The site considered here, on the VirK protein from Dyella, posed a problem of mixed chemistry. Its strands displayed aromatic and aliphatic side chains among charged ones, with loops alongside. A binder had to cover the greasy parts while finding partners for any polar groups it cut off from water.

Target sequence: MHNYTAMRIMVLLGLALPAAGVSAQDTGGLRAKTFDTYNKIEKALENGQRLSVVLHFGGCDRTRSAAGGHVMLGRSDNHGGLPIQDFMILPDHIAFSLVHTTVDADNNIVYEFNRYKVSPTGTGSTSSAKVEMSTYSWKAGEMQAQPVTSYTCDTGGGGADFTG

Starting binder sequence: DDSSSGLFLQLQKLLAKVTSKKDKASVFFMFIRMALDEGDNKQAKKIIEEQKKLFPKFDYSNLKDKKALEKLYKKIMAEVSQ

Here is the predicted structure of the unmutated complex.
């Protein structure tokens, strides 16, 4: 009794394959709207738009810590589609943060906290946005502060992409 | 509260995920350090008041800079690490 109905349904599902393959996945021409000026970013966030930011560190300037240390750990990958949440709009910049919990090679829990400061590069309404990112990291249960790693990126082709 | 840097909100979110007193102490240390690095004394004070709720028996009166903060943290970590 069950085998006849199941067999007929499988044949009908085969006929639906052309429509499913055409409509859902061929929107590859759709691209996210880009926000390349500070005023556009600020206005979008003020209006409740969900923005994401990606930093391409190859296009950013690295700011060295005062200790002269260079720490590139965990910064070789891009954050594709990192949503901007819990942001603050301040008189001269936007601030937001992201916290990670990771595991190092020795199985220690590592907290990584990324601070983002977004500011206009000039006084004009079409000024690009400068993004300063500082990475604070520490191992759980340790008292030793890690060196701060900082990057400066720019929406004008300088490694920062805001999309929504 | 009108937080100029958003550090206190992010602190509360991270503390909700952290279970041990030792790890909470690390989190407080780093967030106070971040507030001091940014010159946000209002956020630093707010985070210190939250820390006092969990570690009430320590002296917070001279927390002026990163070295004073580190000294306090050595005392707290000694207590919670028994």
């Amino acid at each position: 009794m069950h085998n006849y109905t199941a067999m007929r349904i499988m044949v009908l599902l085969g006929l639906a394959l052309p429509a499913a393959g055409v409509s859902a996945q061929d929107t590859g021409g759709l691209r996210a709207k880009t926000f390349d000026t500070y005023n556009k970013i600020e206005k979008a966030l003020e209006n409740g738009q969900r923005l994401s930011v990606v930093l391409h560190f190859g296009g950013c300037d690295r700011t060295r810590s005062a200790a002269g240390g260079h720490v590139m750990l965990g910064r070789s990958d891009n954050h594709g589609g990192l949503p901007i949440q819990d942001f603050m709009i301040l008189p001269d910049h936007i601030a937001f943060s992201l916290v990670h919990t990771t595991v190092d090679a020795d199985n220690n829990i590592v907290y990584e906290f990324n601070r983002y400061k977004v500011s206009p590069t000039g006084t004009g309404s079409t000024s690009s946005a400068k993004v300063e990112m500082s990475t604070y990291s520490w191992k759980a249960g340790e008292m030793q502060a890690q060196p701060v790693t900082s990057y400066t990126c720019d929406t004008g082709g300088g490694g920062a992409d805001f999309t929504g | 509260d009108d937080s100029s840097s958003g550090l206190f909100l992010q602190l509360q979110k991270l503390l909700a995920k952290v279970t041990s007193k030792k790890d909470k102490a690390s989190v407080f240390f780093m967030f106070i350090r971040m507030a001091l690095d940014e010159g946000d004394n209002k956020q630093a004070k707010k985070i210190i008041e939250e820390q006092k709720k969990l570690f009430p028996k320590f002296d917070y009166s001279n927390l002026k800079d990163k070295k004073a903060l580190e000294k306090l943290y050595k005392k707290i970590m000694a207590e919670v690490s028994q």

Complexes of the two were modeled, and every structure and binding outcome below is a prediction drawn from those models, not a measurement.

The binder was a helical minibinder of 82 residues, and every residue numbered above 82 here belongs to the target. Its first two helices and the N-terminal loop faced the site, while helix 4 reached the target's M143. In each round, a script edited the working design, meaning the best one so far, and the result was compared with it.

## Round 1

G6L+M30H brought a large predicted gain and became the working design. In the binder's N-terminal loop, glycine had only grazed the target's M88, whereas leucine nestled against F87, M88, A95 and F96. On helix 2, H30 gave up methionine's contact with Y136, kept W138 and hydrogen-bonded to the E142 backbone. The binder's Q10 and S26 also gained bonds to target backbone. Both covering a greasy patch and pairing backbone groups plausibly helped, though their shares could not be separated.

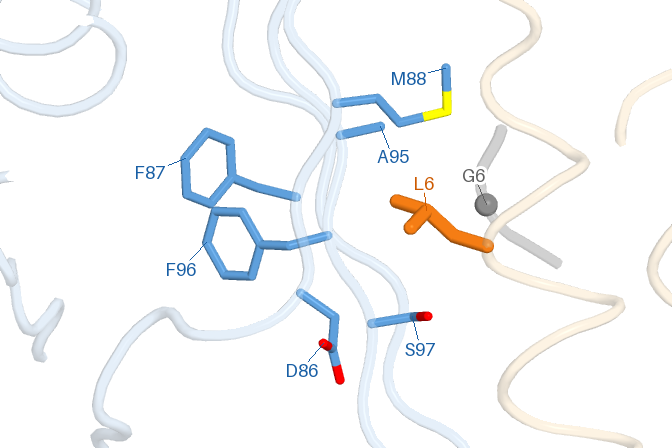
G6L beside the target's F87, M88, A95 and F96, with the old side chain gray, the new one orange and target residues blue. In every panel, a dashed line is a polar contact in that particular model; the discussion ignores those that don't recur across predictions.

## Round 2

L14A+D65A ranked far worse. L14, on helix 1, had rested against the target's V99, Y111 and W138, but alanine scarcely reached V99. Q10 lost its backbone bonds too. Since the loop residue D65 had made no lasting contact, the lost hydrophobic bulk at 14 was the likelier cause.

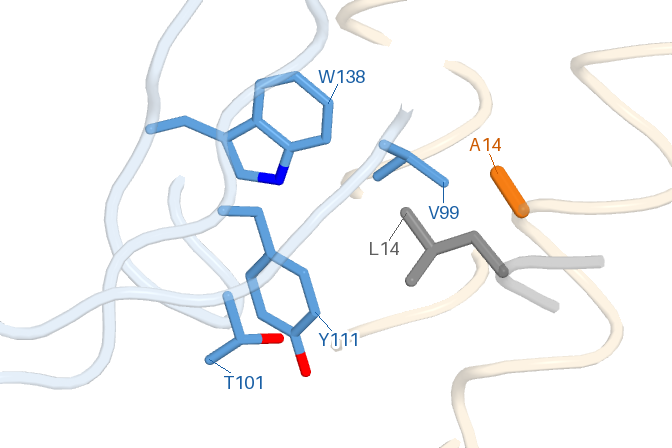
L14A with the target's V99, Y111 and W138.

## Round 3

S3E+K52V+I76V was predicted to be tolerated, with no real change in rank, and was not kept. Near the N terminus, serine had brushed the target's M88 and L90; glutamate lay along L90, H93 and A95 and hydrogen-bonded to H93. Positions 52 and 76, on helices 3 and 4, stayed clear of the target. Added contacts at the interface edge thus came with no net benefit.

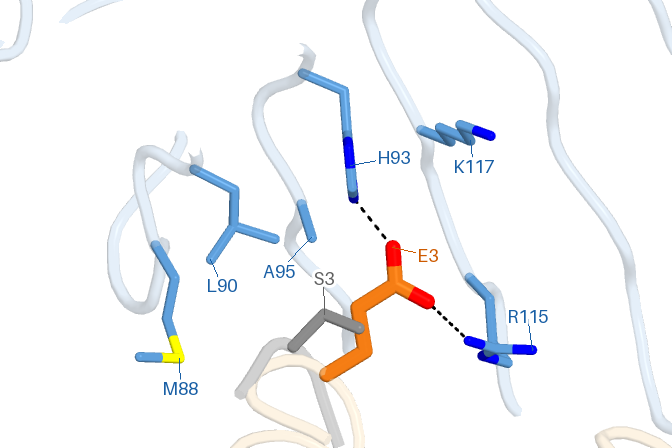
S3E near the target's L90, H93 and A95.

## Round 4

S26F+M34R was computed to be strongly unfavorable. The model could not place this binder reliably, so its contacts were unknown. Both edits lay on helix 2, where S26 had bonded to the target's E142 backbone and M34 had sat among F113, Y136 and W138. A bulky ring in serine's space or a charge among the aromatics could each have been responsible.

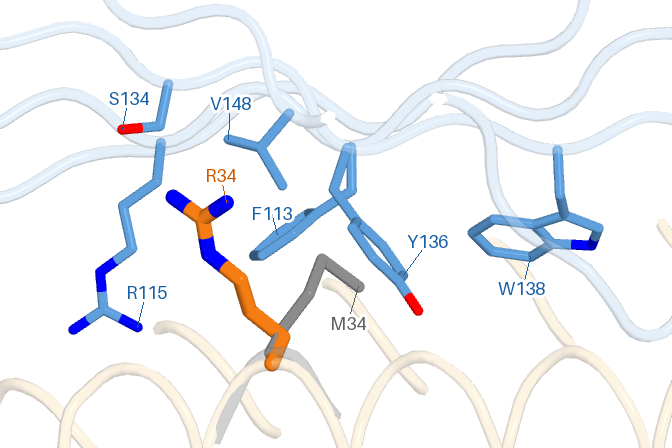
M34R with the target's F113, R115, Y136 and W138.

## Round 5

L14R+E38T gave a large predicted loss. R14 hydrogen-bonded to the target's T101 and still touched Y111, but left V99 and W138. On helix 2, threonine lost the salt bridge E38 had made with R115. A new polar bond apparently could not offset the lost hydrophobic cover and charge pair.

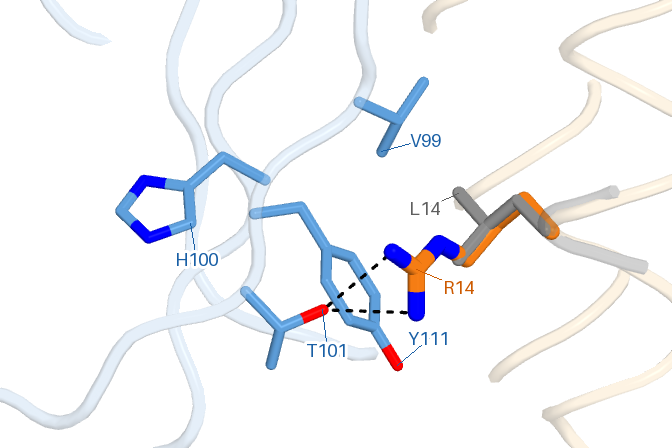
L14R near the target's V99, T101 and Y111, with the old binder laid onto the new pose.

## Round 6

D1S+L6I+R33Y ranked about level, leaving the working design unchanged. I6 held the target's M88, A95 and F96 and exchanged F87 for S97. On helix 2, Y33 kept arginine's contacts with Y136 and A145 but not its bond to the Q146 backbone. Position 1 remained free. Similar surfaces stayed covered, which may explain the tie.

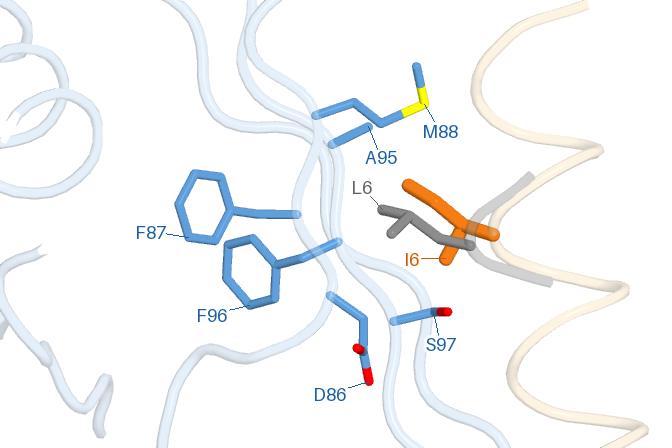
L6I among the target's F87, M88, A95, F96 and S97.

## Round 7

S3V+L6I was computed to be neutral and was set aside. V3 lost serine's faint touch on the target, and I6 lay against M88, F96 and S97. This second result with isoleucine suggested that the patch accepted either branched hydrophobic shape.

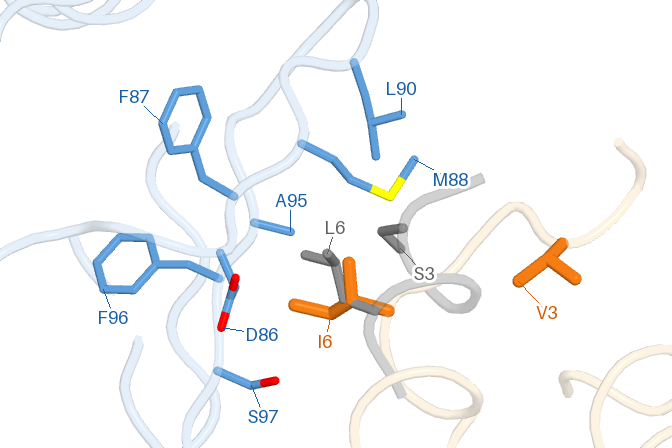
L6I and S3V near the target's M88, L90, F96 and S97.

## Round 8

K13H+D23E was predicted to be damaging. On helix 1, histidine lost the salt bridge between K13 and the target's D86, as expected of a shorter, mostly neutral side chain. On helix 2, D23 had touched A140 and bonded to the G141 backbone, whereas the longer glutamate merely skimmed them. The binder's L9, Q10 and L14 shed contacts as well, so either edit may have loosened the fit.

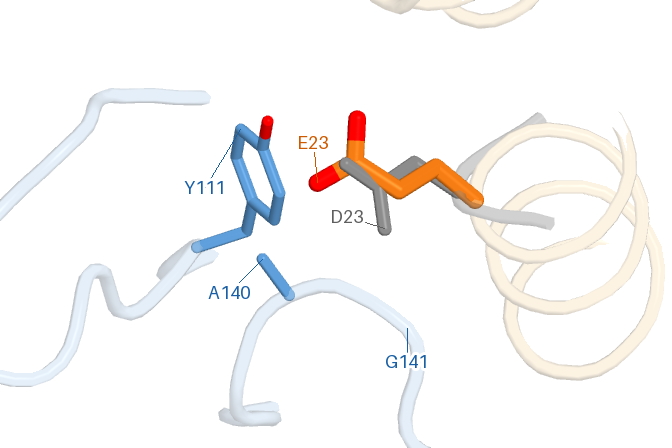
D23E beside the target's Y111, A140 and G141.

## Round 9

M34I+S61T ranked better and was carried forward. I34 retained the target's F113 and Y136 but not W138, while loop position 61 stayed off the interface. Nearby, H30 gained a hydrogen bond to the M143 backbone and E38 one to Y136. The more compact isoleucine may have let helix 2 settle closer, although it was not tested alone.

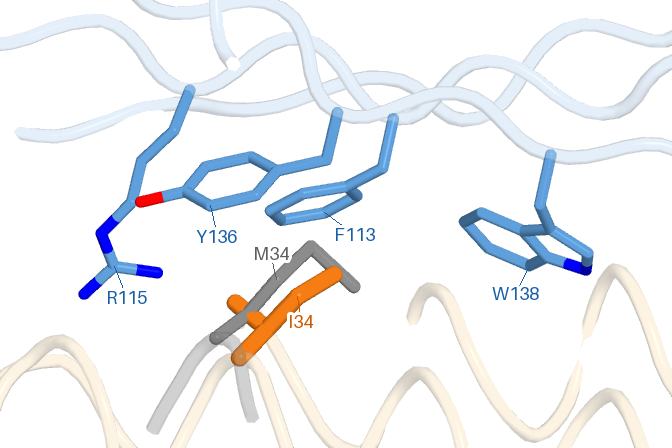
M34I against the target's F113, Y136 and W138.

## Round 10

H30W+D37L+E38F, all on helix 2, produced a predicted loss. W30 kept the target's W138 and the bond to E142, but lost M143 and A145 while reaching Q146. F38 lay against R115 and Y136 without glutamate's salt bridge or hydrogen bond, and L37 was as marginal as aspartate had been. Greasier side chains seemed a poor trade for those polar links.

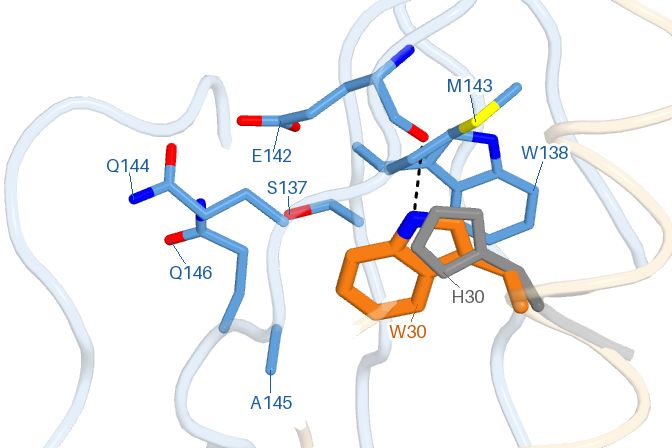
H30W with the target's W138, E142, M143, A145 and Q146.

## Round 11

L14T+H30F ranked much worse. The smaller T14 kept the target's V99 but lost Y111. F30 shifted toward F113, Y136 and S137 while still touching W138, and its ring could not hydrogen-bond to the E142 and M143 backbone. Either loss was a plausible cause, and new aromatic contacts did not rescue the pair.

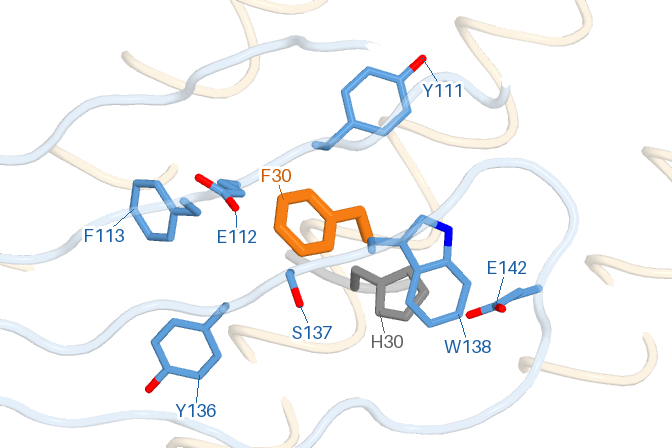
H30F near the target's F113, Y136, W138 and E142.

## Round 12

S3G+S26N+H30S was predicted to be severely damaging. S30 hydrogen-bonded to the target's W138 but no longer held the E142 and M143 backbone, and N26 also lost serine's bond to E142. G3 remained peripheral. Helix 2 had largely let go of this target loop, suggesting that polarity was of little use without the appropriate reach.

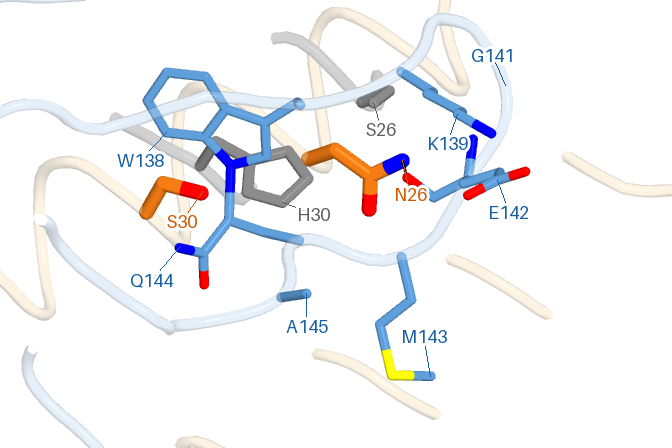
H30S and S26N beside the target's W138, G141, E142 and M143.

## Round 13

S3E+Q10L+E38L was computed to be unfavorable. On helix 1, L10 covered the same target residues as glutamine (S97, L98, V99 and F113) but could not bond to the S97 and V99 backbone. L38 touched R115 without a salt bridge and lost the bond to Y136. E3 paired with R115 and bonded to H93, yet this evidently fell short of compensating.

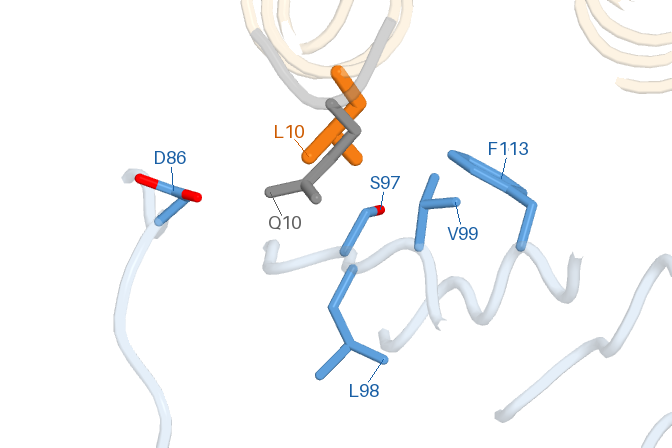
Q10L along the target's S97, L98, V99 and F113.

## Round 14

L7I+F29Y+K64S was predicted to be advantageous and became the working design. As before, position 7 on helix 1 met the target's F113, position 29 on helix 2 met M143, and loop position 64 met nothing. Elsewhere, the binder's S5 gained a backbone hydrogen bond with S97, F31 reached V99 and I34 reached W138, while L6 left A95 and E70 left M143. A subtle reseating was possible, but the edited residues' own contacts did not explain the gain.

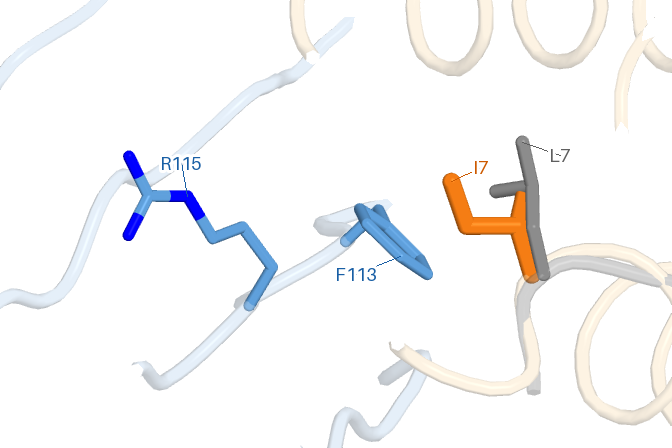
L7I next to the target's F113 and R115.

## Round 15

I34D+E70R led to a large predicted loss. D34 formed a salt bridge with the target's R115 and still touched F113 and Y136, but lost W138. Position 70 on helix 4 went from slight contact with M143 to none. Stripping water from a carboxylate among aromatic rings probably cost more than the salt bridge returned.

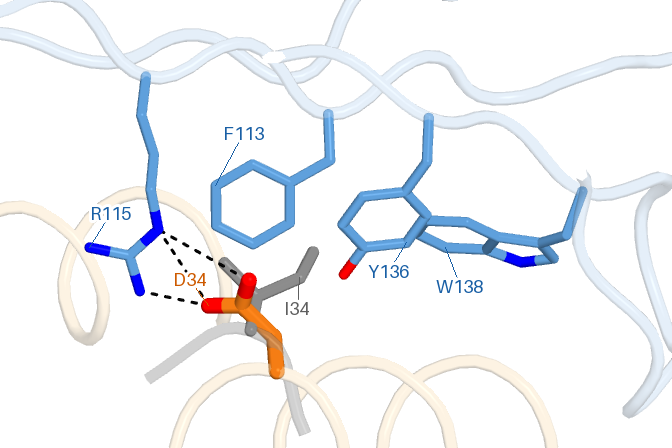
I34D with the target's F113, R115, Y136 and W138.

## Round 16

S5D+H30M+I34M was computed to be highly unfavorable. D5 lost the backbone bond with the target's S97. M30 stayed against W138 and M143 but made no bonds to the loop backbone, and M34 lost W138. Restoring both starting methionines fitted the earlier hints in favor of H30 and I34, though the accompanying S5D left the blame uncertain.

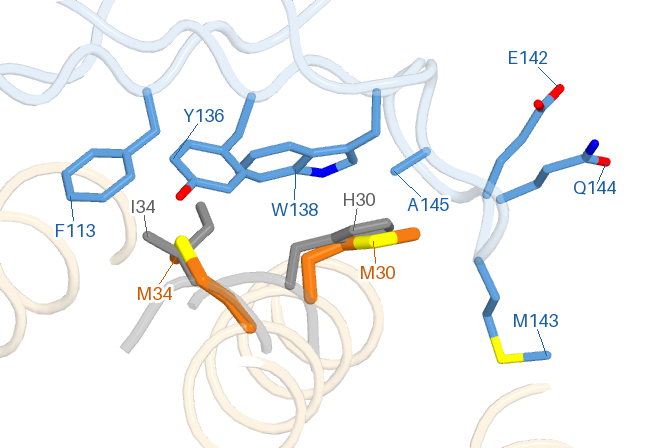
H30M and I34M near the target's F113, Y136, W138, E142 and M143.

## Round 17

D2E+Y29W was predicted to be tolerated, ranking much the same, and was not adopted. Position 2 remained at the fringe, near the target's L90. W29 kept tyrosine's contact with M143 and added a hydrogen bond to its backbone, but D23 lost A140 and I34 lost W138. These small changes may have canceled out.

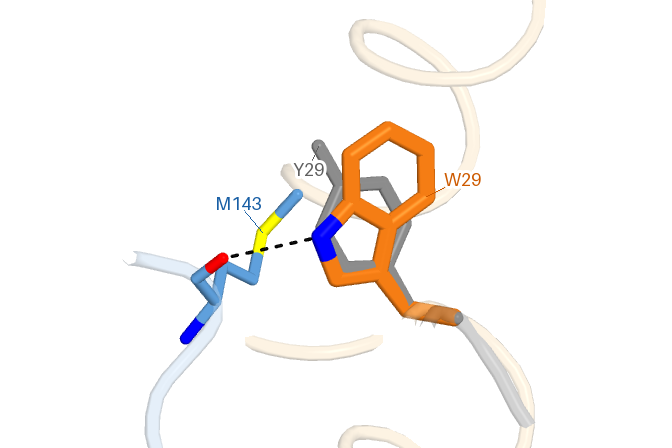
Y29W beside the target's M143.

## Round 18

S4G+S26N+E38R ranked far worse and was discarded. The binder adopted a different pose, in which R38 had left the target's R115 and Y136 for M88 and a salt bridge with D86. N26 touched W138 in place of G141 and E142, and G4 lost serine's slight contacts. Repulsion from R115 may have driven the move, though the edit at 26 could also have contributed.

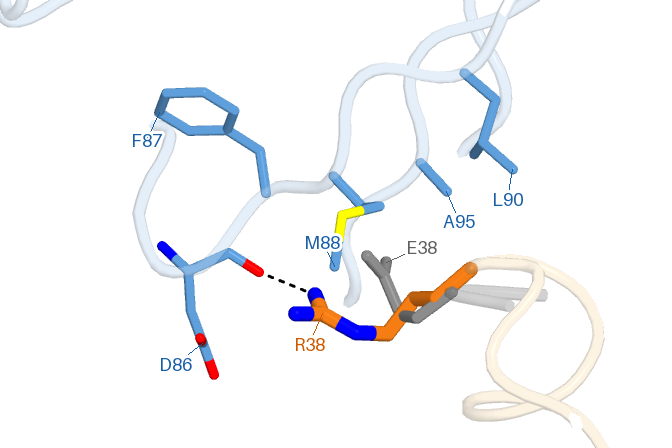
E38R near the target's D86 and M88, with the old binder laid onto the new pose.

## The final design

The best design came from round 14 and carried G6L+L7I+F29Y+M30H+M34I+S61T+K64S. It ranked far better than the start, and its interface was predicted with confidence.

Final sequence: DDSSSLIFLQLQKLLAKVTSKKDKASVFYHFIRIALDEGDNKQAKKIIEEQKKLFPKFDYTNLSDKKALEKLYKKIMAEVSQ

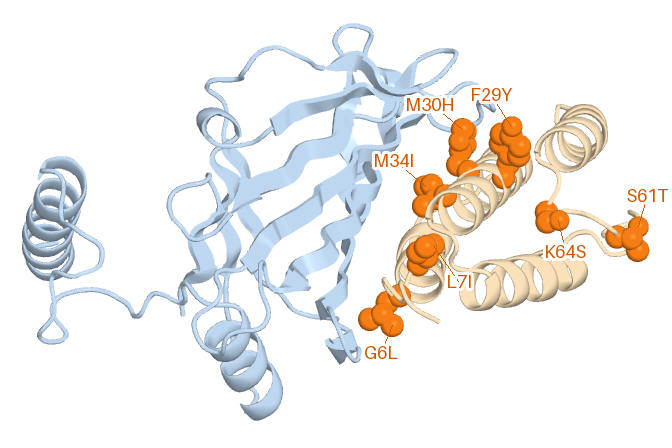
The whole final complex, with the target pale blue, the binder pale orange and side chains that differ from the start as orange spheres.

## What the predictions favored

Because edits always came in groups, these preferences were inferred from patterns across rounds. The models favored a hydrophobic core: leucine or isoleucine at binder position 6 by the target's M88, leucine at 14 on V99 and Y111, and isoleucine at 34 among F113, Y136 and W138. I7 and F31 added cover over F113, and an aromatic ring at 29 joined helix 4 against M143.

Around that core, they favored closely fitted polar groups. Q10 bonded to the target's S97 and V99 backbone, and D23, S26 and H30 to the backbone from G141 to M143. K13 and E38 supplied opposite charges for D86 and R115. The first three binder positions appeared more permissive.

The predictions argued against shrinking or charging position 14, putting a charge at 34, enlarging 26, replacing H30, or giving up either salt bridge. New hydrogen bonds or charge pairs did not rescue designs that had lost these features.